Q: The target is the large ribosomal subunit protein uL23 from a Candidatus Woesearchaeota archaeon, possibly just one domain of it: MNPYEILNFPKTTEKAIRIMDSENKLVFSVKRTAKKPEIKKAVETAFKVKVERVRTLITPQGEKKAYITLTKDTPAMDLASDLGIM

The starting binder is a nanobody: EVQLAESGGGLVEPGGSLRLSCAASGRTSGIIQMGWGRQAPGKQRELVATIFKGGKILYVDSVKGRFTISRDNAKNTVYLQMNSLKPEDTAVYYCNAVTTLGGGGEERSWGQGTQVTVSS

Here is the predicted structure of the unmutated complex.
Amino acid sequence: MNPYEILNFPKTTEKAIRIMDSENKLVFSVKRTAKKPEIKKAVETAFKVKVERVRTLITPQGEKKAYITLTKDTPAMDLASDLGIM
Amino acid sequence: EVQLAESGGGLVEPGGSLRLSCAASGRTSGIIQMGWGRQAPGKQRELVATIFKGGKILYVDSVKGRFTISRDNAKNTVYLQMNSLKPEDTAVYYCNAVTTLGGGGEERSWGQGTQVTVSS
Repeated sequence: MNPYEILNFPKTTEKAIRIMDSENKLVFSVKRTAKKPEIKKAVETAFKVKVERVRTLITPQGEKKAYITLTKDTPAMDLASDLGIM
Repeated sequence: EVQLAESGGGLVEPGGSLRLSCAASGRTSGIIQMGWGRQAPGKQRELVATIFKGGKILYVDSVKGRFTISRDNAKNTVYLQMNSLKPEDTAVYYCNAVTTLGGGGEERSWGQGTQVTVSS
């Protein structure tokens, strides 16, 4: 799997950071055409974590964002620290 | 703004090695990841290797075990050590960085590129 066909970069907005702790979610910019199962697999493969759920939206500017809920065993804050975004 | 300057490209025989360097300058404190992409003739640019600010590293499958990304934080420089080079690695290699913007957004910047040619 080439996760670069799916994942662009993690979002670092204040809102994205807040939901890491409160909802155990990471937010990524993803390829506009990426589908939820592809995003789940890319994150699990790239970061060796288990994903509970993926939700997506497309912003008015055309960016596709993925809200990636990790399982209880995988704190989002720990992955964010490994990425250096918190 | 971040400026990226690549070096280290060249012509090499199959099985050989090259080391690429990319120095970042400007507003480097906002960098959350740096890495390398490449574009072969007639193909779309692909990301090859990324090192995140926290030290996490990703590679595309085709280079795992052969390429190593590393960094020198004191010099704001990343390197790509390319071993066991194959003709299919022939491409222009581009350094890239993703930076945070003051308003909470992100921006990817690319360097000018350095040519790597593996001839058989």

How does it sit?

A: Its CDR2 loop covers a largely hydrophobic patch. Binder F52 lies against target P10, F47 and L83, while K53 and G54 hydrogen-bond to the L83 backbone. Binder L47, T50 and L58 surround target Y4. From CDR3, E106 forms a salt bridge with target K11 and hydrogen bonds with T12. Numbering is sequential along each chain, without an antibody scheme. Every structure and every effect on binding here is computed, not measured.

Q: What do F52Y, G54P and Y59D do together in CDR2?

A: Predicted affinity decreases sharply. Y52 keeps the phenylalanine's partners, but P54 loses the backbone bond to target L83, and D59 no longer grazes target Y4. Binder K53 and K56 also lose their packing. Proline lacks an amide hydrogen and may distort the turn, though its effect is not isolated.

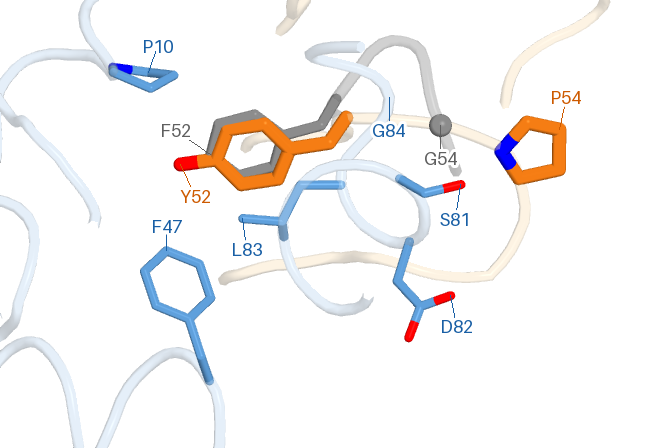
F52Y and G54P near target P10, F47 and L83, with old side chains gray, new ones orange and target residues blue. Each close-up shows one of several predicted models, with close polar atoms joined by dashes; the text counts only contacts that most of the models share.

Q: What about I32L, G54D and R108K?

A: This candidate is a far poorer predicted binder, with no reliable placement on the target. In the parent, I32 in CDR1 contacts target P10, T12 and I85, G54 bonds to L83, and R108 in CDR3 bonds to the N8 backbone. Any of these could be disturbed.

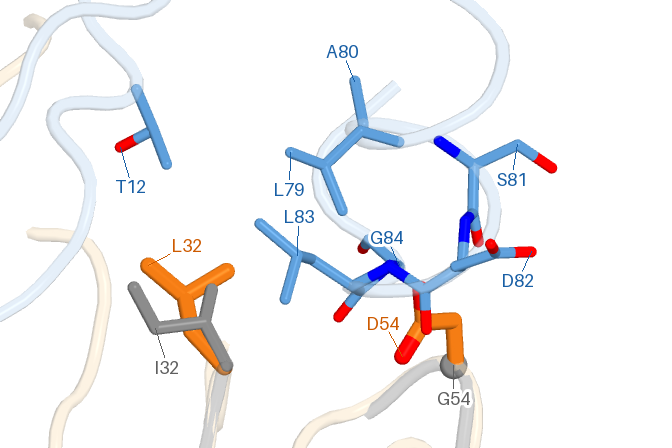
I32L and G54D, overlaid on the parent's pose, near target T12, D82 and L83.

Q: And I32Q, T50S and K53P?

A: They are predicted to diminish binding greatly, and no dependable complex emerges. Glutamine makes a hydrophobic contact polar, serine removes a methyl group beside target Y4, and proline constrains the backbone facing target L83. Their effects cannot be separated.

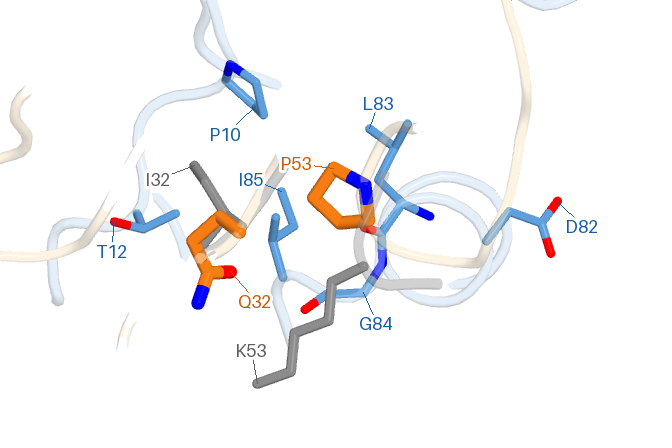
I32Q and K53P, superimposed on the parent's pose, near target P10, L83 and I85.

Q: How does F52I fare alone?

A: It is predicted to bind much worse, and its position is uncertain. Isoleucine is still hydrophobic, so target P10, F47 and L83 may need the reach and flat face of a ring.

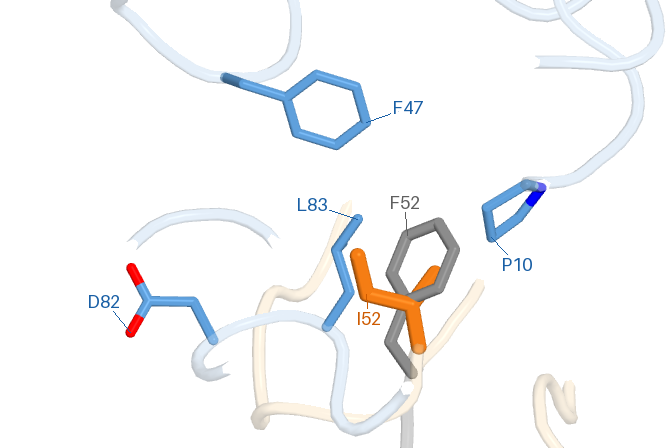
F52I, placed in the parent's pose, beside target P10, F47 and L83.

Q: What happens with T50W in CDR2?

A: Predicted affinity decreases. Tryptophan still rests against target Y4 but loses threonine's hydrogen bonds to it. A new bond from binder Q33 to the target N8 backbone apparently does not compensate, suggesting that a small polar residue fits better.

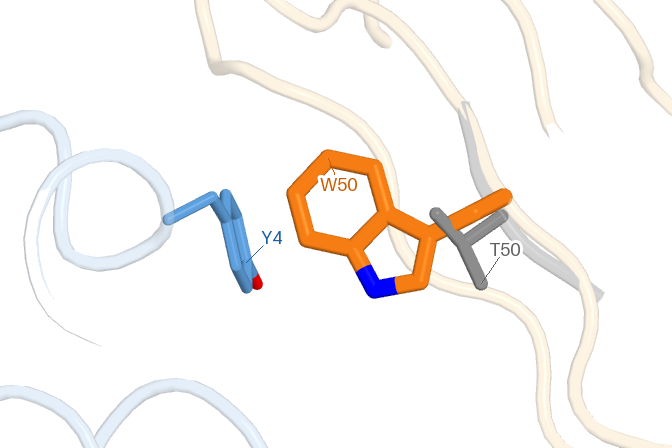
T50W beside target Y4.

Q: And F52P?

A: The candidate is a much poorer predicted binder, without a convincing pose. Proline removes the aromatic ring from target P10, F47 and L83 and may also bend CDR2.

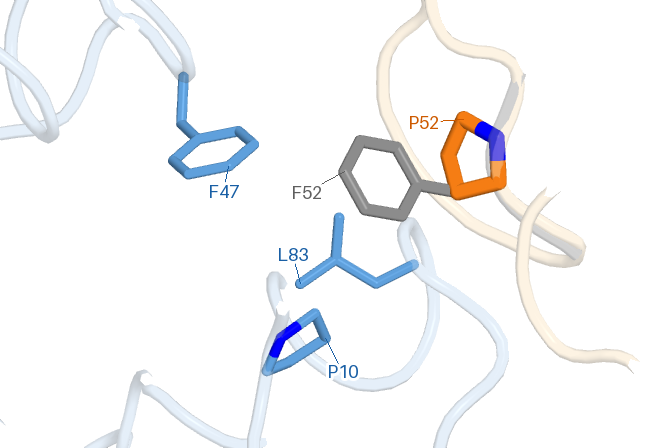
F52P, overlaid on the parent's pose, near target P10, F47 and L83.

Q: What comes of I32N, Y59W and T100V?

A: Predicted affinity decreases steeply. N32 gives up isoleucine's packing and only skims target L83, G84 and I85, while binder K53 loses its packing against G84. W59 remains marginal, and V100 in CDR3 still meets target T12. That points toward position 32, without isolating it.

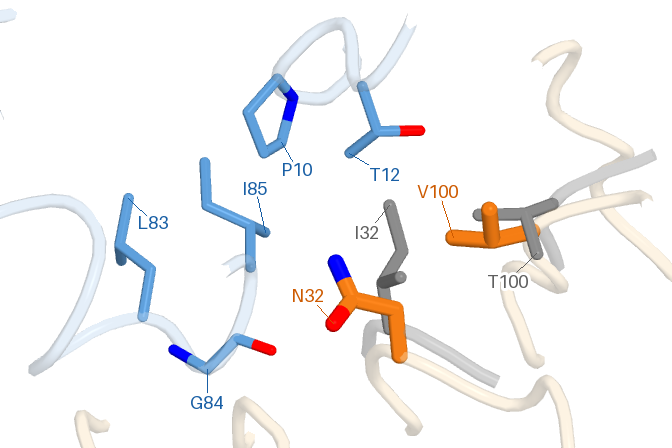
I32N and T100V near target P10, T12 and I85.

Q: What does K53R do in CDR2?

A: It is predicted to boost binding, and this candidate becomes the parent. Arginine retains the backbone bond to target L83 and the packing against G84, and adds a hydrogen bond to the G84 backbone. Its guanidinium group is a good donor for a carbonyl, which may explain the gain. Framework V60 also shifts from target N2 to Y4.

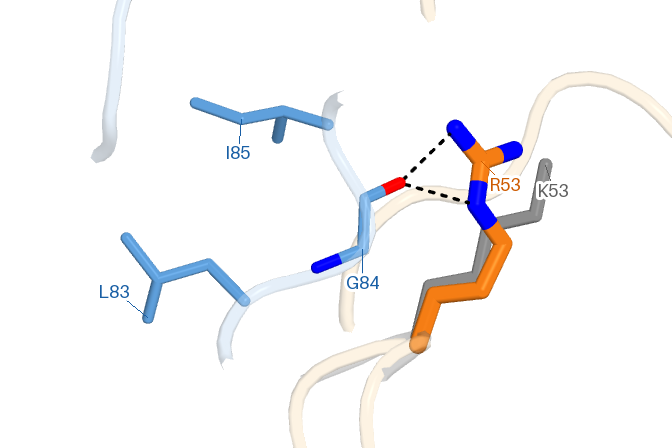
K53R beside target L83, G84 and I85.

Q: How about adding M34A, K56I and T100D?

A: The candidate is predicted to bind far worse and cannot be placed reliably. In the parent, M34 in CDR1 has no stable target contact, K56 in CDR2 lies against target F47 and L83, and T100 meets target T12. Aspartate might be costly to bury there, but the substitutions are confounded.

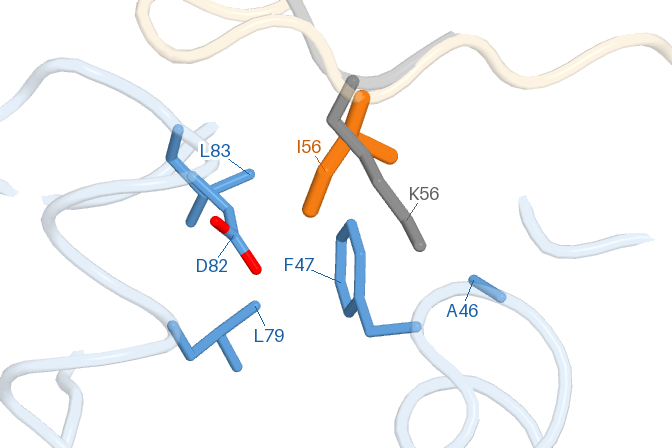
K56I, superimposed on the parent's pose, near target F47, D82 and L83.

Q: What about F52M?

A: It is predicted to diminish binding strongly. Methionine keeps target L83 but loses P10 and F47. Binder R53 also loses its backbone bond to L83, and I32 its contact with T12. A flexible chain seems unable to support the loop as the ring does.

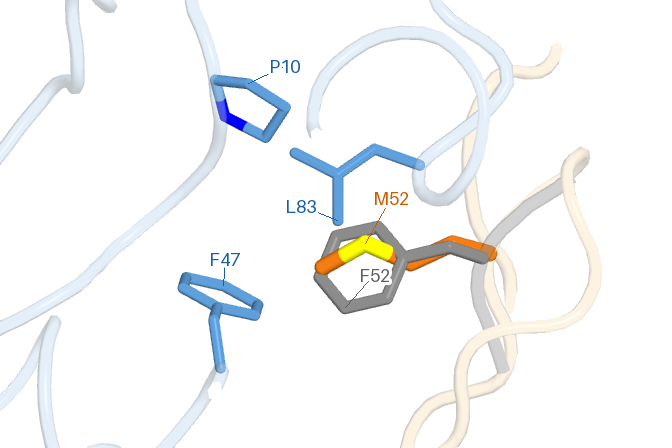
F52M with target P10, F47 and L83.

Q: And Q33L, K56I and G104A?

A: Predicted affinity increases, so all three join R53 in the new parent. I56 keeps target F47 and L83 and adds D82, plausibly suiting this mostly nonpolar patch. L33 in CDR1 only brushes target F9 and P10, much as glutamine does, and A104 in CDR3 newly grazes T13. Target T12 gains a hydrogen bond from binder T100 and packing from E106, but loses I32. No single substitution can take the credit.

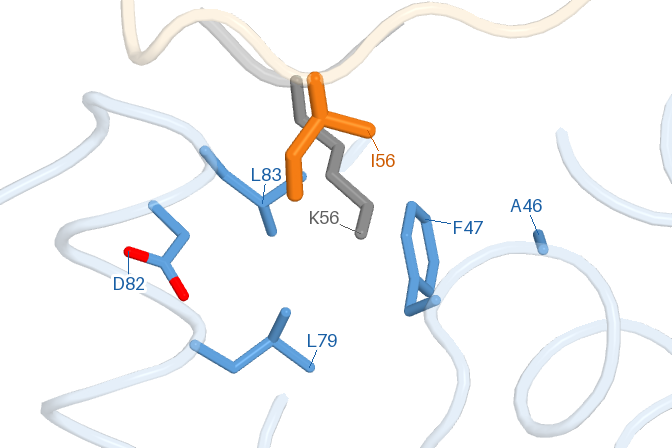
K56I near target F47, D82 and L83.

Q: What does G54N do by itself?

A: It gives a poorer predicted binder. Asparagine hydrogen-bonds to target D82 and contacts D82 and L83, but binder positions 53 and 54 both lose their backbone bonds to L83. Binder F52 leaves target P10, and a backbone bond to target Y4 passes from T50 to A49. Glycine probably permits a turn that matters more than the added contacts.

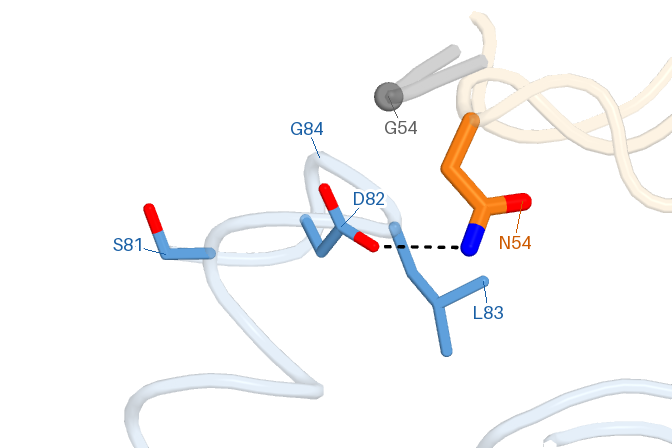
G54N beside target D82, L83 and G84.

Q: What if F52I, G54N and L58T are combined?

A: Predicted affinity decreases greatly, with no trustworthy pose. F52I and G54N are each unfavorable alone. L58T also shortens a CDR2 side chain that lies against target Y4 and A46, though its share is unknown.

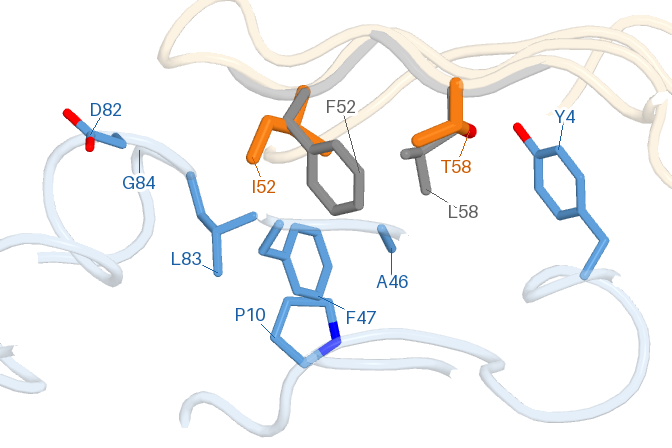
L58T and F52I, overlaid on the parent's pose, near target Y4, A46 and F47.

Q: How does I32K fare?

A: It is predicted to bind much worse. Lysine trades packing against target I85 for contact with T12 and hydrogen bonds to T12 and the P10 backbone. Binder R53 loses its backbone bond to L83, and E106 its packing against T12. The new polar bonds appear not to repay that disruption.

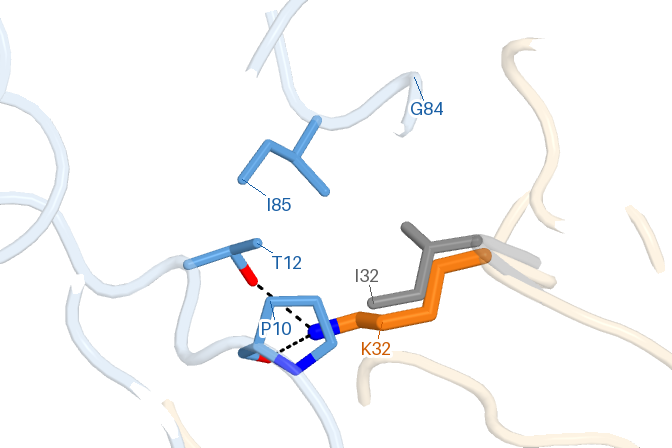
I32K near target P10, T12 and I85.

Q: And R53P?

A: This is a far poorer predicted binder. Proline still touches target G84, but arginine's hydrogen bonds to L83 and G84 vanish, as does binder G54's bond to L83. Although I32 regains target T12, the backbone pairing seems to matter more.

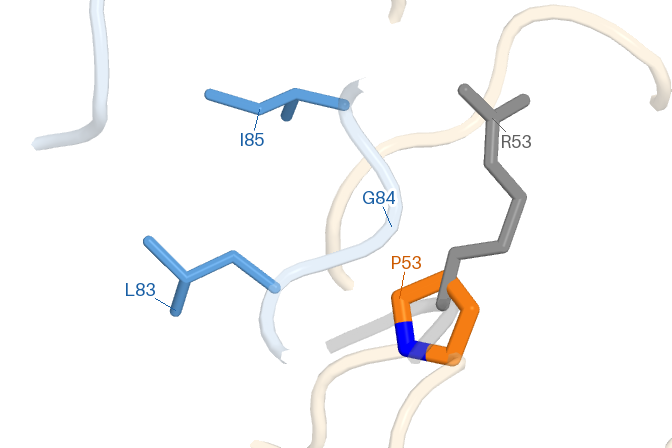
R53P beside target L83, G84 and I85.

Q: What does M34A do alone?

A: Predicted affinity increases, and the substitution is kept. Neither methionine nor alanine steadily contacts the target, so direct contacts do not explain it. Neighboring L33 now settles against target F9, perhaps because CDR1 adjusts. Since M34A and K56I each appear in an improved candidate, T100D is the likeliest liability in their earlier combination, though the backgrounds differ.

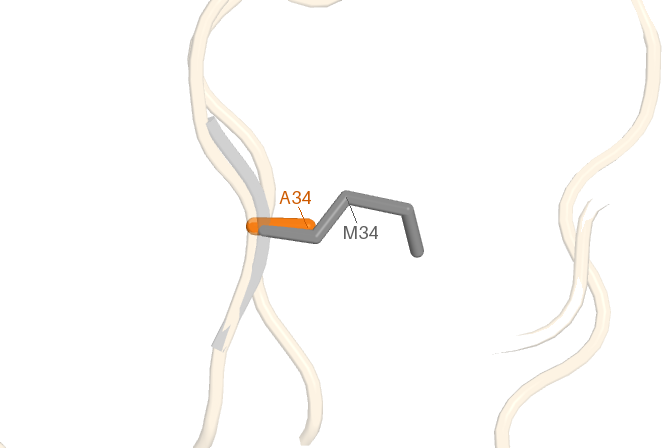
M34A, with no target residue close enough to be drawn.

Q: Which design comes out best overall?

A: The one carrying Q33L, M34A, K53R, K56I and G104A, which is predicted to bind far better than the start and has a confidently modelled interface: EVQLAESGGGLVEPGGSLRLSCAASGRTSGIILAGWGRQAPGKQRELVATIFRGGIILYVDSVKGRFTISRDNAKNTVYLQMNSLKPEDTAVYYCNAVTTLGGAGEERSWGQGTQVTVSS

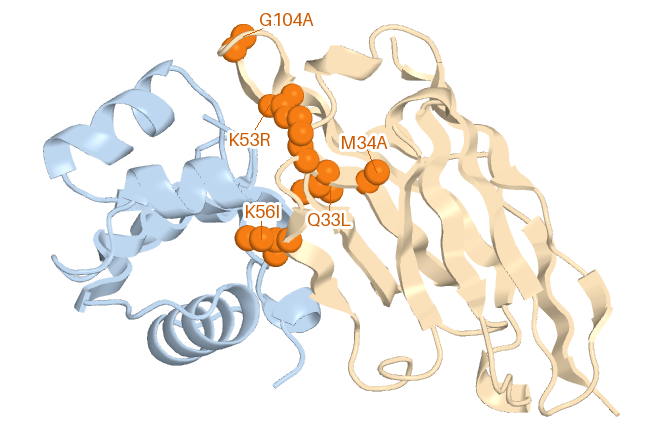
The final complex, with the target pale blue, the binder pale orange and side chains that differ from the start as orange spheres.

Q: What does this target want from a binder?

A: The predictions favor phenylalanine at binder position 52 against target P10, F47 and L83, supported by hydrophobic I32, I56 and L58. They favor arginine at 53 and glycine at 54 for bonding to the target backbone around L83, and small, polar threonine at 50 beside target Y4. Alanine is preferred to methionine at 34, with L33 against target F9. In CDR3, T100 and E106 engage target T12, E106 pairs with K11, and G103 and R108 bond to the backbone at E14 and N8, though none of these is tested alone.

They disfavor nonaromatic replacements at 52, proline in the 52–54 turn, a side chain at 54, tryptophan at 50, and lysine or probably other polar residues at 32. Above all, they favor adding contacts only where the hydrophobic packing and backbone pairing around target L83 survive.